The site on SixA, a phosphohistidine phosphatase from Spirochaeta thermophila, poses a problem of mixed chemistry. Its largely helical surface sets small hydrophobic side chains among charged and polar ones, so a binder has to cover the former while accommodating the latter. Here an 89-residue helical minibinder is edited step by step, always from the best version so far, the working design. All structures and binding outcomes are predictions, with nothing measured experimentally.

Target sequence: MKRILLCRHAKAEKARPGVDDRERVLEDRGVQDAARVATLLAEEPVERVYASSAPRAAETARLLFPGREVEYVDALYPGSGEGYLRFIQGLPDEYGYVALVGHNPAMEECVRFLVGREVVLKTSWCALVVCEVEGWRECDGKRKGRLAWVAMPEGLRGSADGG

Starting binder: MSLREVRRILRRVLRKRMRKIRRESRREIRKRRRGLGRKALRKAFRKQRRISKKFEKIFLKRVMARVKRYVREEGMSPEEALKLVLRSL

## Step 1: E24L

With E24L, the binder is predicted to hold the target more loosely, and the edit is dropped. E24, on the binder's first helix, forms a salt bridge with target R36. The leucine variant cannot be placed reliably, so we can only infer that a hydrophobic group suits this charged neighbourhood poorly.

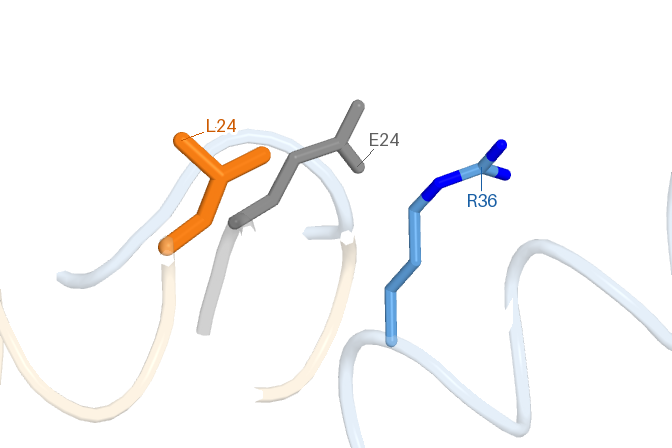
E24L beside target R36, with the old side chain gray, the new one orange and target residues blue. Here and below, any dashes link polar atoms that lie close in one sampled model; only those that persist from model to model count as bonds in the text.

## Step 2: S25G

According to the prediction, S25G binds better than the working design, and it is kept. The serine, on the first helix, hydrogen-bonds to target T39, whereas glycine only grazes T39 and L40. The contacts do not explain the gain, though removing a side chain may let the helix settle more comfortably.

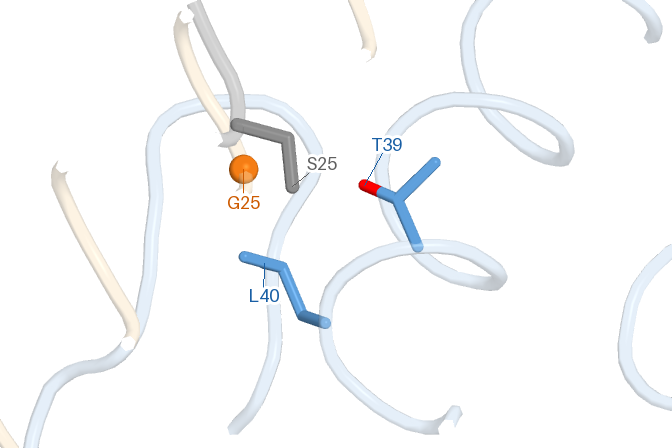
S25G beside target T39 and L40.

## Step 3: F55L

For F55L, predicted binding improves greatly, and the edit is carried forward. On the second helix, the phenylalanine lies against target V31, A34, A35, A38 and L63; leucine meets A35, L63 and P66. Binder I51 now reaches target A38, and binder F59 reaches target A35 and L63, although binder M18 loses its packing on A35. The smaller side chain probably lets its neighbours close in on the hydrophobic patch.

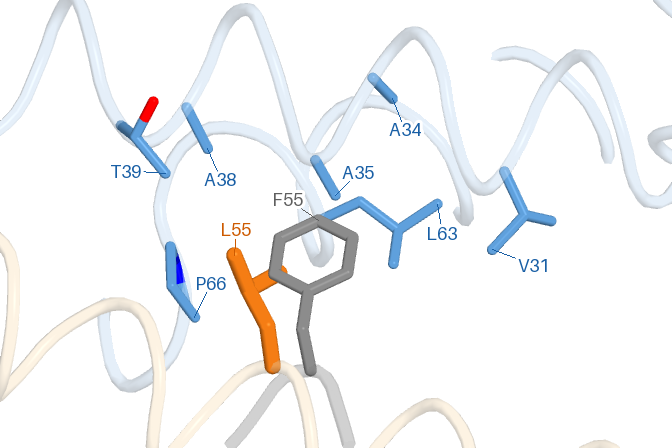
F55L among target V31, A34, A35, A38, T39, L63 and P66.

## Step 4: R17Q and I29S

Together, R17Q and I29S in the first helix strengthen modelled binding, and both are kept. Position 17 trades a hydrogen bond to target Q32 for a glancing contact. Position 29, previously without a steady partner, hydrogen-bonds to target E43. Binder R33 loses its salt bridge to target E44, and binder Q48 its bond to the target's T39 backbone. Either edit could be responsible for the gain.

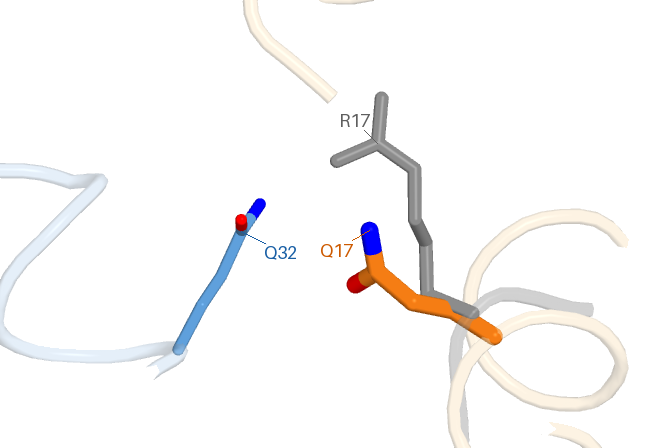
R17Q beside target Q32.

## Step 5: I51K

In the I51K variant, predicted recognition of the target is far poorer, so isoleucine stays. From the second helix it nestles against target A38, A42 and P66. Lysine keeps the last two and hydrogen-bonds to the target's L64 backbone, but loses A38. One hydrogen bond probably cannot repay the cost of bringing a charge into this nonpolar patch.

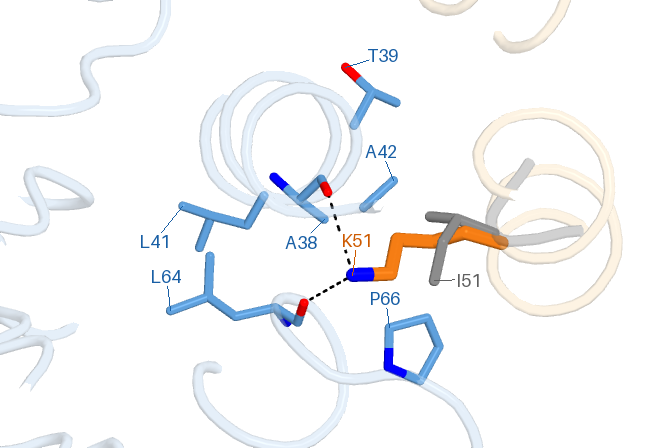
I51K among target A38, T39, L41, A42, L64 and P66.

## Step 6: E24D

E24D is likely a wash for predicted binding, and it is not adopted. The shorter aspartate loses the salt bridge to target R36 and finds no lasting contact. That bridge therefore seems dispensable, and the earlier leucine result may reflect lost polarity or negative charge.

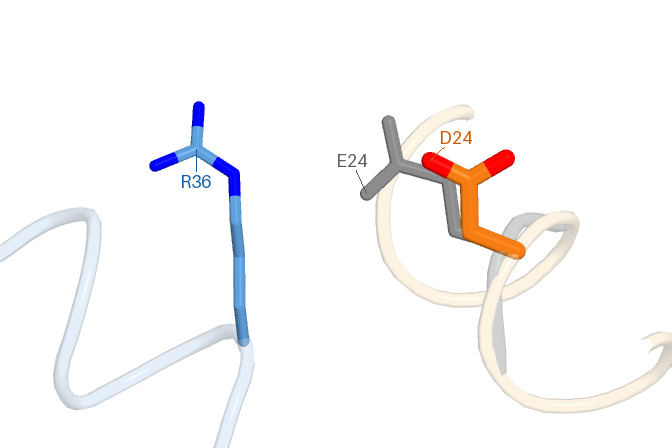
E24D beside target R36.

## Step 7: S88K and L89Y

With S88K and L89Y, the binder is expected to bind much like the working design, which stands. At the end of the third helix, lysine replaces serine's hydrogen bond to target D28 with a salt bridge. The terminal tyrosine merely brushes target Q32, as leucine does. Exchanging one polar contact for another apparently buys little.

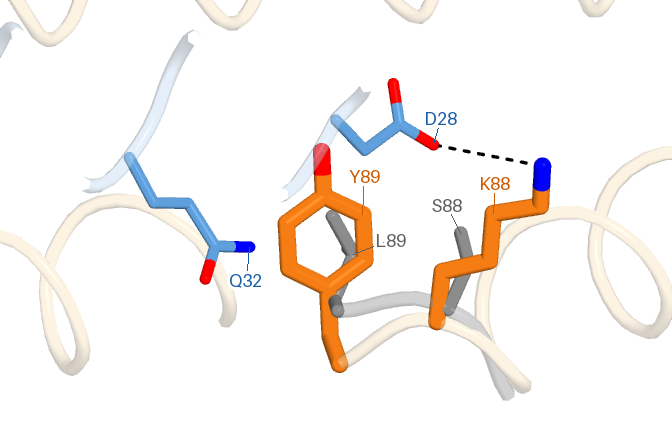
S88K and L89Y near target D28 and Q32.

## Step 8: Q17I and F59M

The prediction has the Q17I and F59M variant binding better, and both edits join the working design. Isoleucine rests against target Q32, which glutamine hardly reaches. On the second helix, F59 touches target V31, Q32, A35 and L63, while methionine keeps only V31. Binder I58 gains target P66, binder S88 packs against target D28, and binder K20 approaches the like-charged target R36. Better packing around a more flexible side chain is plausible, but the two edits cannot be separated.

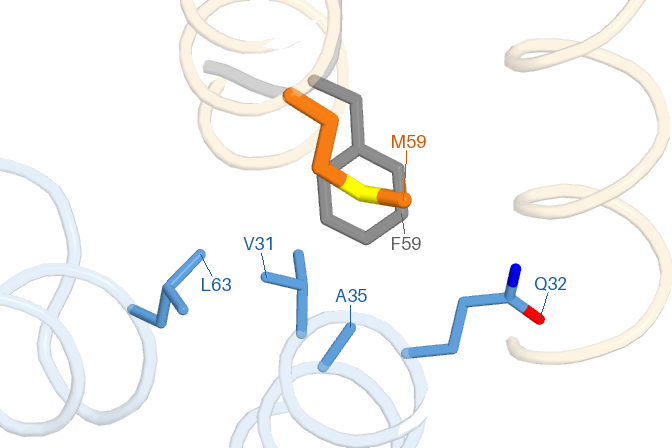
F59M among target V31, Q32, A35 and L63.

## Step 9: R33Y and L89S

For R33Y with L89S, computed binding is essentially unchanged, and neither is kept. On the first helix, tyrosine replaces a salt bridge to target E43 with a hydrogen bond and packing, perhaps an even trade. The terminal serine gives up most of leucine's contact with target D28.

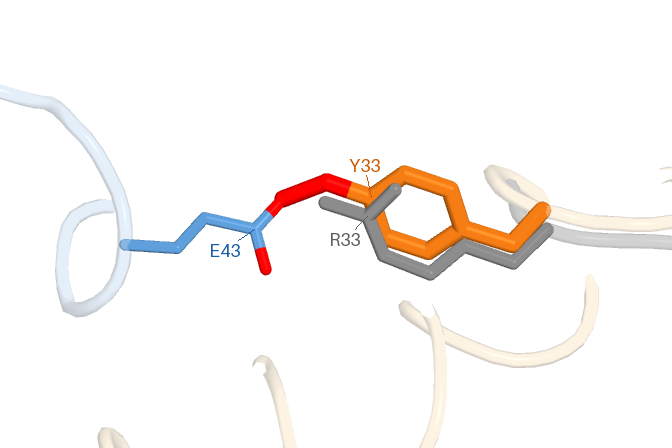
R33Y beside target E43.

## Step 10: M18L and S88P

M18L and S88P leave predicted binding about where it is, so the working design stands. Either residue at position 18, on the first helix, only skims target A35. Proline still touches target D28 but has no hydroxyl to bond with it, suggesting that serine's hydrogen bond matters little.

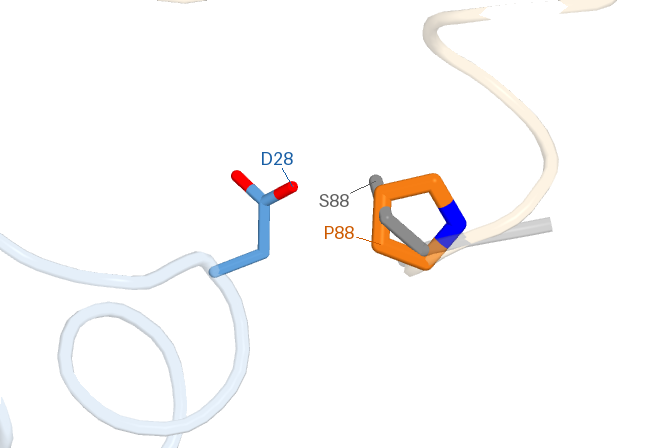
S88P beside target D28.

## Step 11: I21L and E24D

With I21L and E24D, modelled recognition is far poorer, and the pair is discarded. Leucine keeps the first-helix isoleucine's contacts with target A35 and R36 and adds T39, while aspartate again loses R36. Binder I17 leaves target Q32, and binder E28 leaves target G155. Since E24D alone is neutral in an earlier background, suspicion falls on the loss of isoleucine's branching pattern, or on the combination.

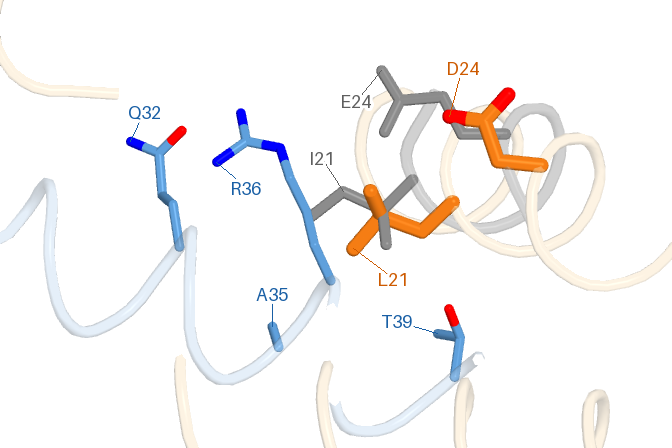
I21L and E24D near target Q32, A35, R36 and T39.

## Step 12: R32T and K47I

R32T with K47I is predicted to be a large setback, and both are dropped. Threonine, on the first helix, retains contact with target L156 but loses the salt bridge to E44. On the second helix, lysine lies along target A42 and E43, while isoleucine touches only A42. Removing two positive charges beside this acidic loop is the likely cost, though each edit's share is unknown.

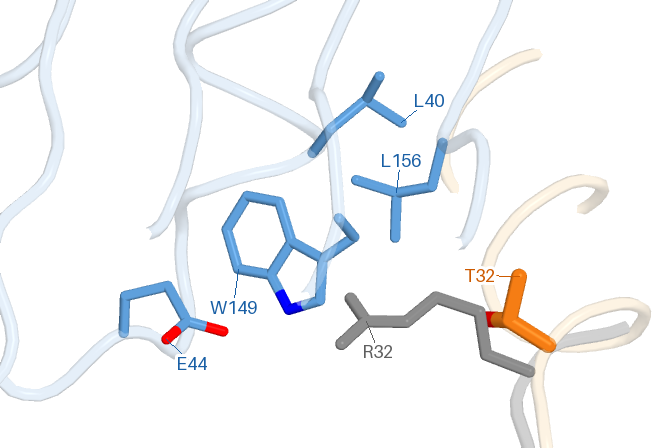
R32T among target L40, E44, W149 and L156.

## Step 13: I17L and L55F

With I17L and L55F, the binder is predicted to hold the target far more loosely, and neither edit survives. Position 17 still contacts target Q32. The restored ring regains target V31, A34 and A38, but both it and binder I58 lose target P66. This agrees with step 3, although I17L may contribute.

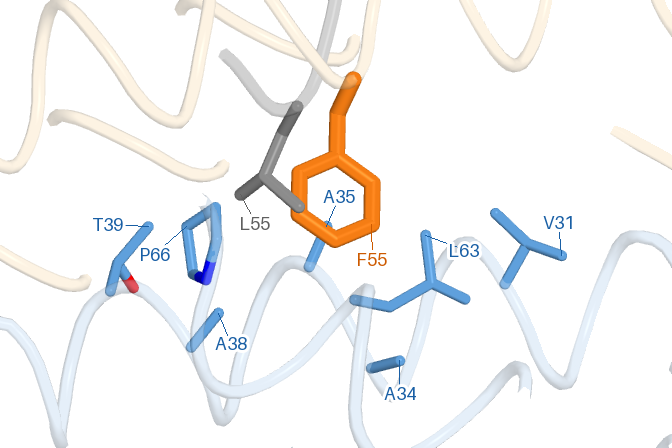
L55F among target V31, A34, A35, A38, T39, L63 and P66.

## Step 14: I21Y and A44M

According to the prediction, I21Y with A44M binds far worse, and the pair is rejected. Tyrosine keeps target A35 and R36, hydrogen-bonds to Q32 and, through its own backbone, to T39. Methionine, on the second helix, touches target E43 as alanine does. Binder I17 and Q48 lose their packing against target Q32 and T39, respectively. Extra bulk at either position may disturb how the helices sit.

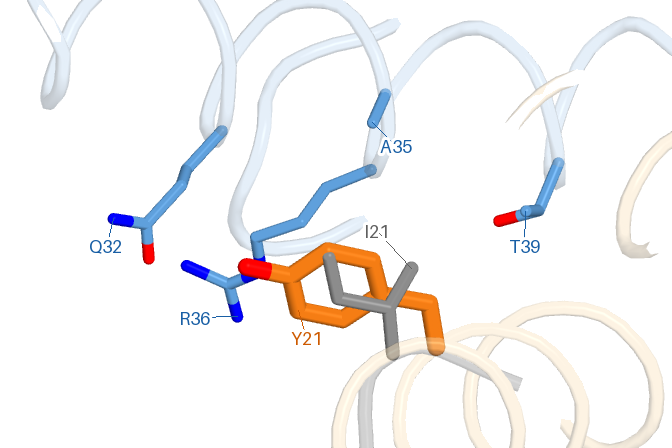
I21Y among target Q32, A35, R36 and T39.

## Step 15: L89H

For L89H, binding is expected to remain about the same, and leucine stays. Histidine leans on target D28 just as leucine does, consistent with a tolerant chain end.

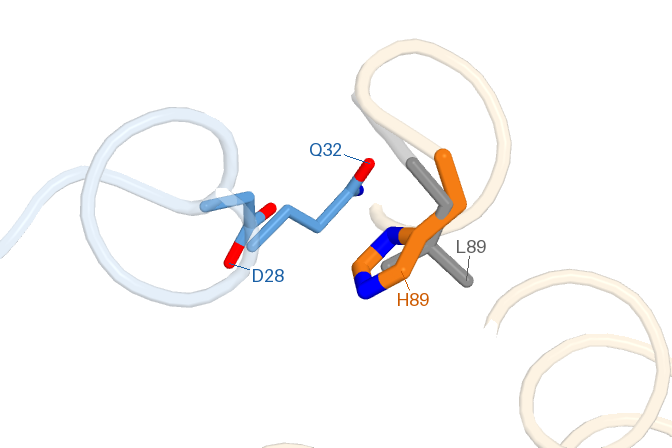
L89H near target D28 and Q32.

## Step 16: E24K and L55A

E24K and L55A greatly weaken predicted binding and are not kept. In the working design, E24 pairs with target R36, and L55 covers target A35, L63 and P66. The variant has no trustworthy placement, so charge repulsion from lysine and lost packing at alanine remain inferences.

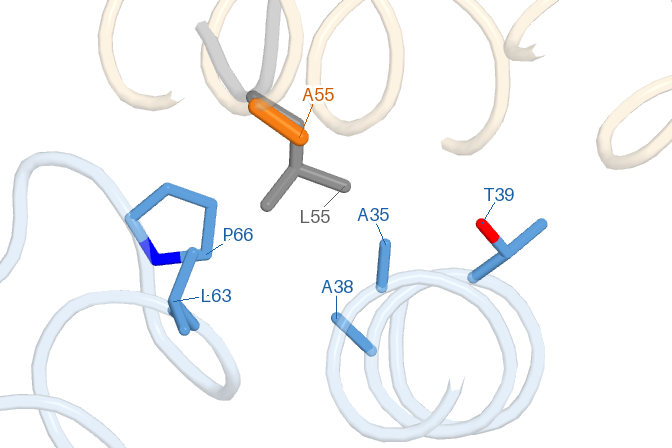
L55A, with the variant laid onto the earlier design's pose, near target A35, A38, T39, L63 and P66.

## What this target wants

The best design is the one from step 8. It carries R17I, S25G, I29S, F55L and F59M, has a confidently modelled interface, and is predicted to bind far better than the start.

Final binder: MSLREVRRILRRVLRKIMRKIRREGRRESRKRRRGLGRKALRKAFRKQRRISKKLEKIMLKRVMARVKRYVREEGMSPEEALKLVLRSL

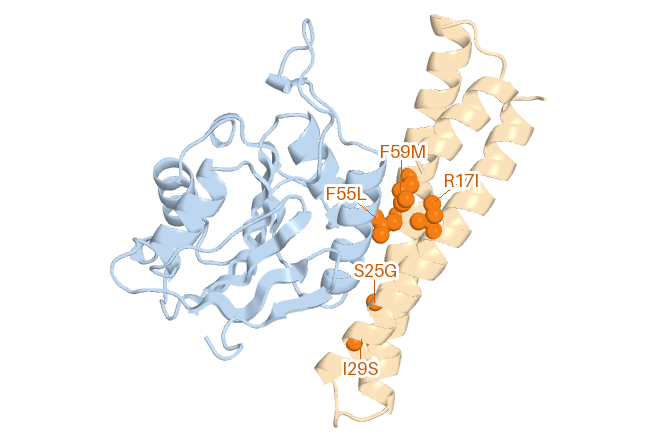
The final complex, with the target pale blue, the binder pale orange and side chains that differ from the start as orange spheres.

The predictions favor medium-sized aliphatic side chains over the target's patch of A35, A38, A42, L63 and P66. Leucine at binder position 55 is the clearest case, with isoleucine at 51 and, less certainly, at 21. Glycine is preferred to serine at 25. Binder I17, S29 and M59 are supported only as members of paired edits.

Around that centre, they favor complementary charge: an acidic residue at binder position 24 near target R36, and binder R32 and K47, tested only together, beside target E43 and E44. Binder positions 18, 33, 88 and 89 tolerate the changes tried.

The things to avoid are a positive charge at binder position 51, phenylalanine at 55 and leucine at 24, and probably also reshaping 21, shrinking 55 to alanine or reversing the charge at 24. Added hydrogen bonds repeatedly fail to rescue a variant, so the predictions appear to favor the fit of the helices as a whole over any extra polar contact.